# Antibody variants against an AlpA family phage regulatory protein

Target, an AlpA family phage regulatory protein from Phyllobacteriaceae: MQLKHNPPAAGNSNLAAPQSQSTTFLQARQVRDRYNVSDMTIWRWLREQDFPQPVYIGRLRFWRLSDIEEWEARQASKGAA

Starting antibody Fv (heavy chain H:, light chain L:, each numbered sequentially; target residues have no prefix): VH: QVQLQESGPGLVKPSETLSLTCTVSGFSLYNSQIHWVRQAPGKGLEWLGVINPEEDTDYNTPFTSRLTISVDTSKNQFSLKLSSVTAADTAVYYCARESLKEYIHWGQGTLVTVSS VL: EIVLTQSPDFQSVTPKEKVTITCRASQSVGKYLHWYQQKPDQSPKLLIKHASTLVSGIPSRFSGSGSGTDFTLTINSLEAEDAATYYCQQTYSDVYTFGQGTKLEIK

Backbone model:
């Protein structure tokens, strides 16, 4: 059974997906903390796991949260029978 | 045309700090990690640590209290400092580049001898 | 720490013979096992990546096999220039490790 949708509360915008997530960026430290992994693991994922490519500003890496969430959805689909 | 060249003092006294430089060219620093590996005379290869383009480092466990890896991107130079050295730190020291596309390049290595 | 144990430590071999070197990991490393060649006074040279992928420019007499914990490097018809020390390396964990090395000499 599915993650059941919560019964919708009419007008409850607290549960709406924030549109700002398409503009939210995570830094490399935030990505490492999200998965509790080392930077070595992130580099391996970039090479081998179709992990989203970052946007670079100088030497710093930033990921769009939406890209991260899309990747996570793809990984969950691979694990679901 | 990728080049990595280690340089350093050759001889270091016990208890002092070993300092090495790896000067690089021919590749983008933004898509590469730089590793340091050493090899004691007649012995195998030992991985010391890595630095990424954001200057985050990971060190092999025995070295976490003594090892510092850093970069000066304006000079295309990576540095290794190993404090409180003993004779056990005598080795050839290599820097090596690992790219996202798995291109691997090694420097030629530099011998450091720790001796009284 | 993932320990890699190579066998044998030394082997003296006749040219044209087949040589097999094994590497056993203390825990599964999947296919994140690589083989290096190192000649005296030279830097290590990558031969095989991901257990079995031959690196561009490496002679086809070199091949690799295995996954998980047991891996093999094969030199199929040894040449004199293959006298060297061979290392396996795992890149599965955050700390890379190497095997202790296998030295090949020519009889």

Every structure and effect described here is a computed prediction, with no laboratory measurement behind it.

## Design 1: H:V50A and L:Y96F

What do these substitutions do to the interaction with the target?

Result: They are predicted to loosen it. In the parent, meaning the best design so far, H:V50 and L:Y96 both rest against target M40. Alanine shortens one side chain and phenylalanine removes the other's hydroxyl, but the variant cannot be placed reliably on the target, so the cause is uncertain. The starting design remains the parent.

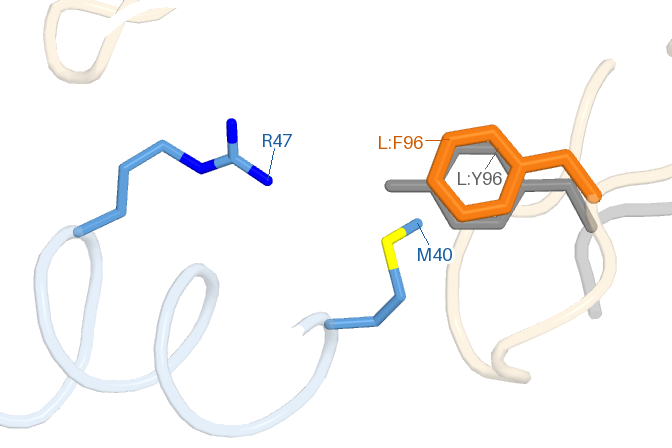
L:Y96F near target M40 and R47, with the old side chain gray, the new one orange and target residues blue. The close-ups each come from a single predicted structure, whose polar contacts are dashed; the description keeps to bonds found in a majority of the models.

## Design 2: H:V50E and L:Y92W

Is this variant a gain, a loss or neutral for binding?

Result: A predicted loss, so the parent stays. H:V50 touches M40, and the L:Y92 backbone hydrogen-bonds to R44. No dependable complex emerges for the variant. A charge beside nonpolar methionine may be costly, though the bulky tryptophan could also contribute.

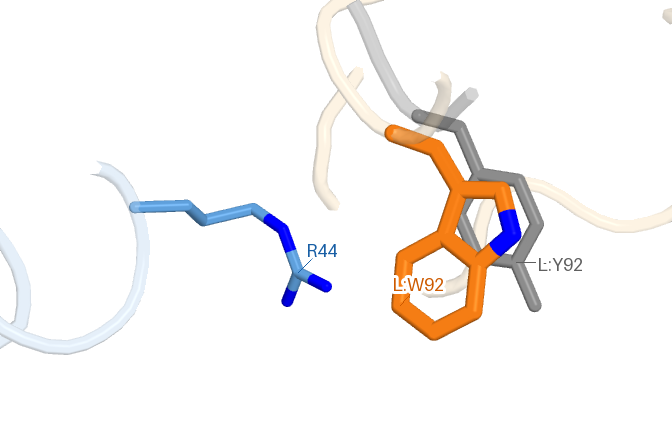
L:Y92W beside target R44.

## Design 3: H:P53L and L:Y92L

After these substitutions, does the antibody bind more or less avidly?

Result: Much more avidly, the prediction suggests. Proline at H:53 lies against W43, whereas leucine reaches target Y56 and R59. L:92 keeps its backbone bond to R44. Elsewhere, H:Q33 gains a hydrogen bond to W43, the H:N31 backbone bonds to target Y56, and H:D56 forms a salt bridge with R61, although H:Y30 and H:N52 lose some packing. Removing the rigid proline may let the heavy-chain loops settle better, but neither substitution is tested alone. Both are carried forward.

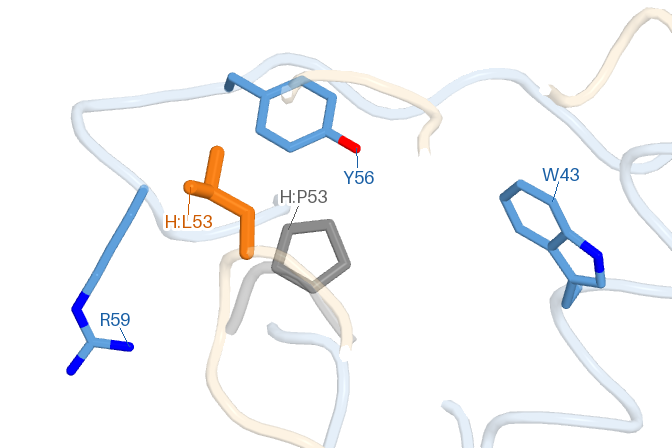
H:P53L with target W43, Y56 and R59.

## Design 4: H:Q33F and H:E98Y

Imagine the parent with only these changes. How would its affinity compare?

Result: Predicted affinity is far lower, and both are dropped. The original residues flank W43, with H:Q33 hydrogen-bonding to it and H:E98 forming a salt bridge with R47. The variant's binding geometry is uncertain, but aromatic rings plausibly crowd this site while removing its polar partners.

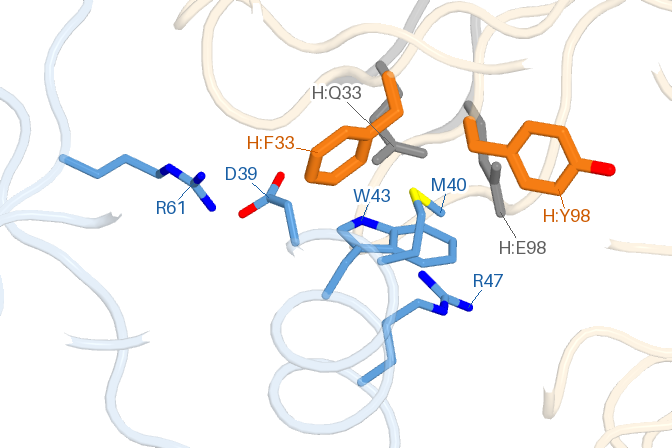
H:Q33F and H:E98Y with target D39, M40, W43, R47 and R61.

## Design 5: L:Y32L

True or false: L:Y32L would boost affinity for the target?

Result: True, computed affinity rises. Tyrosine lies against R44 and E48, while the smaller leucine touches only E48. L:T91 gains backbone and side-chain hydrogen bonds to R47, and L:D94 bonds to T41. Less bulk may let CDR-L3 sit closer to this target helix. This design becomes the parent.

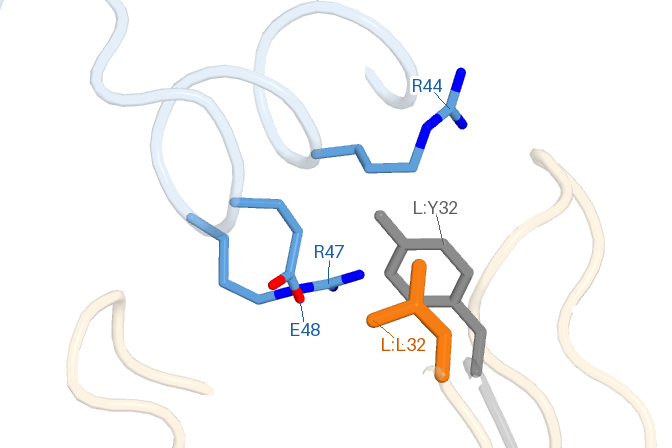
L:Y32L with target R44, R47 and E48.

## Design 6: H:N31V and H:L100Y

How does this pair affect the interaction?

Result: It loosens the modelled interaction greatly and is discarded. H:N31 hydrogen-bonds to target Y56 through backbone and side chain, whereas valine only grazes Y56 and W43. Tyrosine at H:100 keeps leucine's contacts with W43 and L46 but leaves R47, reaching Q53 and P54 and bonding to target Y56. H:Q33 and H:E98 lose their hydrogen bonds to W43, which suggests that the added reach comes at the expense of the central fit.

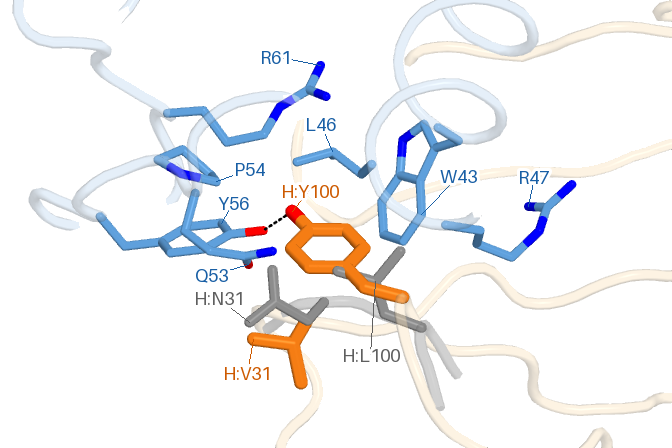
H:L100Y and H:N31V among target residues including W43, L46, Q53, P54 and Y56.

## Design 7: H:N52Y

Would you label H:N52Y a gain, a loss or neutral?

Result: A large predicted loss, so asparagine stays. Its hydrogen bond to D39 gives way to a ring that lies against D39 and M40 and bonds to the M40 backbone. Across the interface, L:T91 and L:Y96 lose their hydrogen bonds to R47, although H:E102 gains a salt bridge there. The larger residue probably shifts how the whole helix sits.

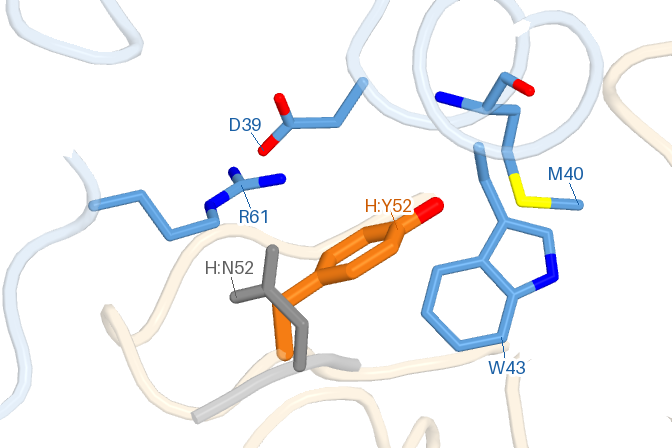
H:N52Y with target D39, M40, W43 and R61.

## Design 8: H:Y30T and L:L32Y

With these changes, is the target held more or less avidly?

Result: Far less avidly, by prediction, and the parent stands. Threonine at H:30 still touches target Y56 but lacks tyrosine's hydrogen bond to the G58 backbone. The restored L:Y32 bonds to E48, while H:E98 loses contact with W43 and the L:T91 backbone releases R47. Reversing design 5 likely explains part of the drop, and its size suggests that H:Y30T costs something too.

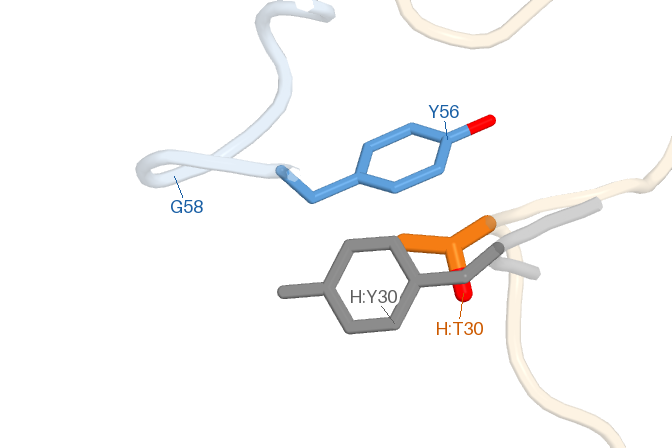
H:Y30T with target Y56 and G58.

## Design 9: H:Q33I and H:E98D

Suppose only these residues differ from the parent. Where would affinity stand?

Result: Much lower, as modelled, so neither is kept. Both new side chains touch W43 without the original hydrogen bonds, and aspartate retains the R47 salt bridge. R47 also loses contact with H:E102 and the L:T91 backbone. Packing against W43 apparently cannot replace well-placed polar groups.

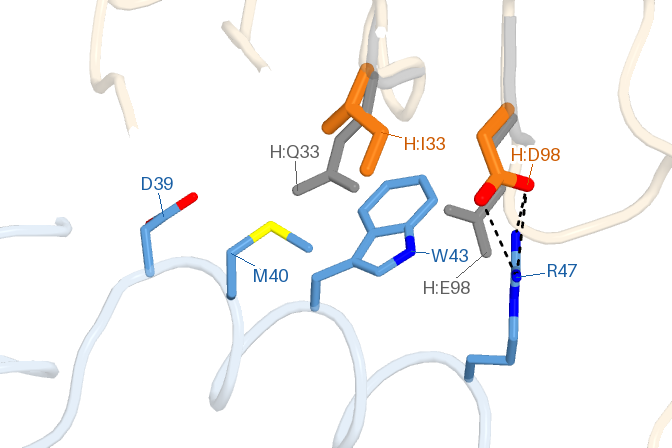
H:E98D and H:Q33I with target D39, M40, W43 and R47.

## Design 10: H:N31G and H:E98D

What happens to the interaction with these substitutions?

Result: It is expected to weaken, and the parent is retained. Glycine preserves the backbone bond to target Y56 but has no side chain to bond with. The shorter acid at H:98 again pairs with R47 and misses the W43 hydrogen bond. Since design 9 shares H:E98D and fares worse, H:Q33I seems more damaging than H:N31G in this setting.

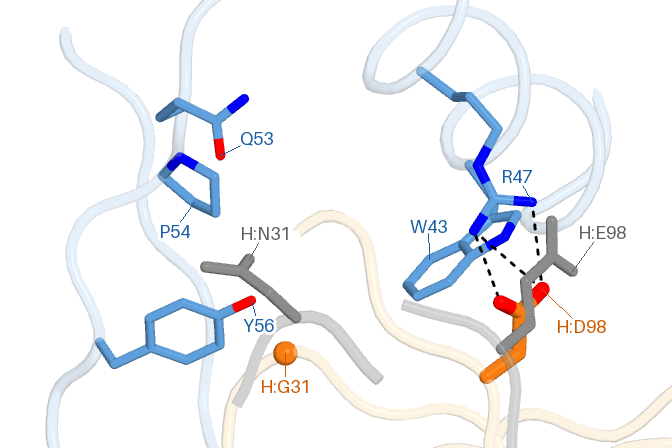
H:E98D and H:N31G with target W43, R47, Q53, P54 and Y56.

## Design 11: H:L53D and H:E98I

Gain, loss or neutral: which describes this variant?

Result: A large loss in computed binding, so it is set aside. In the parent, H:L53 leans on R59 and H:E98 engages W43 and R47. Isoleucine can supply neither glutamate's hydrogen bond nor its salt bridge, and any attraction between aspartate and R59 apparently fails to compensate. The modelled complex is too uncertain to say more.

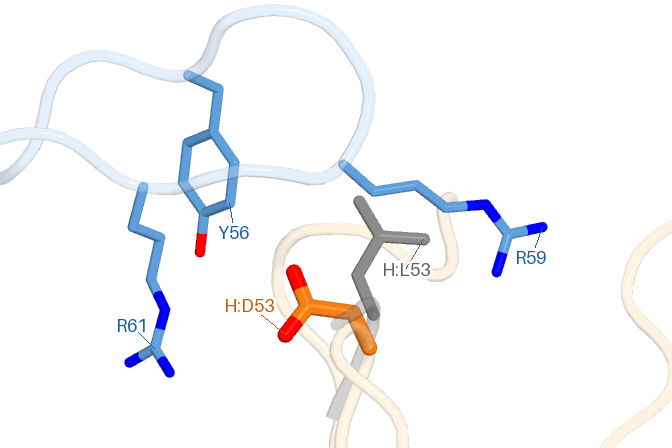
H:L53D with target Y56, R59 and R61.

## Design 12: H:N52W and H:E98Y

Does this pair make binding more or less avid?

Result: Far less avid in the prediction, and neither advances. The substitutions remove the asparagine that bonds to D39 and the glutamate that holds W43 and R47. No trustworthy structure is available, but the outcome fits designs 4 and 7, which also put large rings at these polar positions.

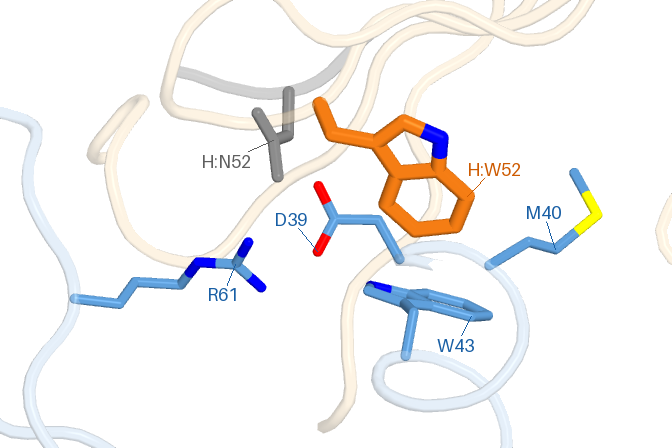
H:N52W with target D39, M40, W43 and R61.

## Design 13: L:L92G

Picture the parent with glycine at L:92. How would the affinities compare?

Result: Predicted affinity is roughly unchanged, and the parent keeps leucine. L:L92 bonds to R44 through its backbone. Glycine hardly contacts R44, but the neighboring L:S93 backbone takes up the bond, suggesting that the leucine side chain matters little.

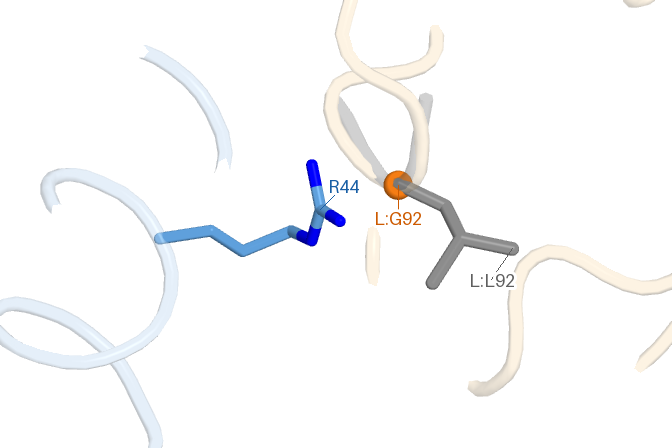
L:L92G beside target R44.

## Design 14: H:D56Y and H:D58T

True or false: these substitutions would raise affinity?

Result: True, modelled affinity goes up. H:D56 forms salt bridges with R32 and R61 but also sits close to the negatively charged D39. Tyrosine gives up those bridges and lies against R32 and D39, while H:58 touches M40 before and after. H:N31 gains a hydrogen bond to Q53, and L:D94 loses its bond to T41. Relief of charge repulsion may outweigh the lost bridges, though either substitution could be responsible. Both join the parent.

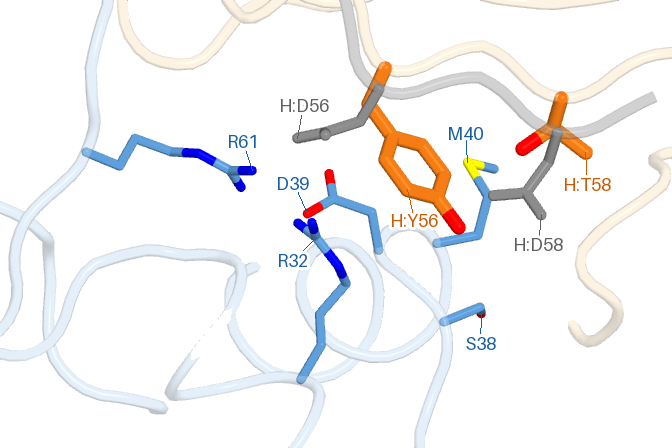
H:D56Y and H:D58T with target R32, S38, D39, M40 and R61.

## Design 15: H:E54Y and L:H50Y

What do these tyrosines do to the interaction?

Result: They are predicted to loosen it sharply and are not adopted. H:E54 nestles against L60 and holds R61 by a salt bridge and a hydrogen bond to its backbone, while L:H50 bonds to E48. The variant has no reliable placement, so the lost charge pairing and a disturbed E48 contact remain possible explanations.

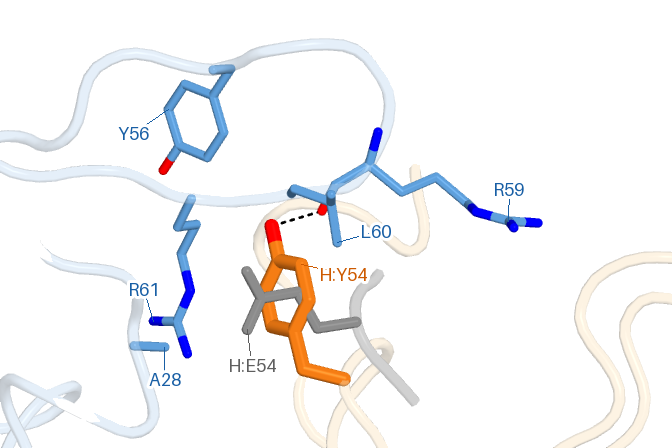
H:E54Y with target A28, Y56, R59, L60 and R61.

## The best-ranked design

Design 14 ranks highest, with predicted binding far better than the start. It carries H:P53L, H:D56Y, H:D58T, L:Y32L and L:Y92L.

Its sequence: VH: QVQLQESGPGLVKPSETLSLTCTVSGFSLYNSQIHWVRQAPGKGLEWLGVINLEEYTTYNTPFTSRLTISVDTSKNQFSLKLSSVTAADTAVYYCARESLKEYIHWGQGTLVTVSS VL: EIVLTQSPDFQSVTPKEKVTITCRASQSVGKLLHWYQQKPDQSPKLLIKHASTLVSGIPSRFSGSGSGTDFTLTINSLEAEDAATYYCQQTLSDVYTFGQGTKLEIK

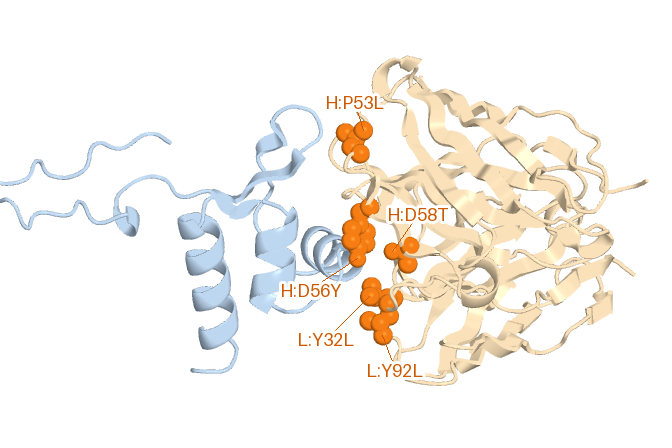
The whole final complex, with the target pale blue, the antibody pale orange and side chains that differ from the start as orange spheres.

## What this target wants from a binder

The predictions favor a close polar fit along the target helix from D39 to E48. That means asparagine at H:52 for D39, glutamine at H:33 for W43, and glutamate at H:98, long enough to bond to both W43 and R47. L:T91 and L:Y96 also bond to R47, and L:H50 to E48. Aliphatic residues supply packing, with H:V50 against M40, H:L100 against W43, L46 and R47, and leucine preferred over tyrosine at L:32.

Along target Y56 to R61, the favored design uses H:Y30 and H:L53 for packing, H:N31 for hydrogen bonds, and H:E54 and H:E55 to pair with R61 and R59. Near D39 and M40, it has neutral residues at H:56 and H:58. L:92 tolerates leucine or glycine.

The predictions argue against large rings at H:52 and against removing the polar partners of W43 and R47. Variants with new aromatics at H:33, H:54, H:98, H:100 or L:50 also fare poorly, although all come from paired substitutions, so their individual effects remain inferences.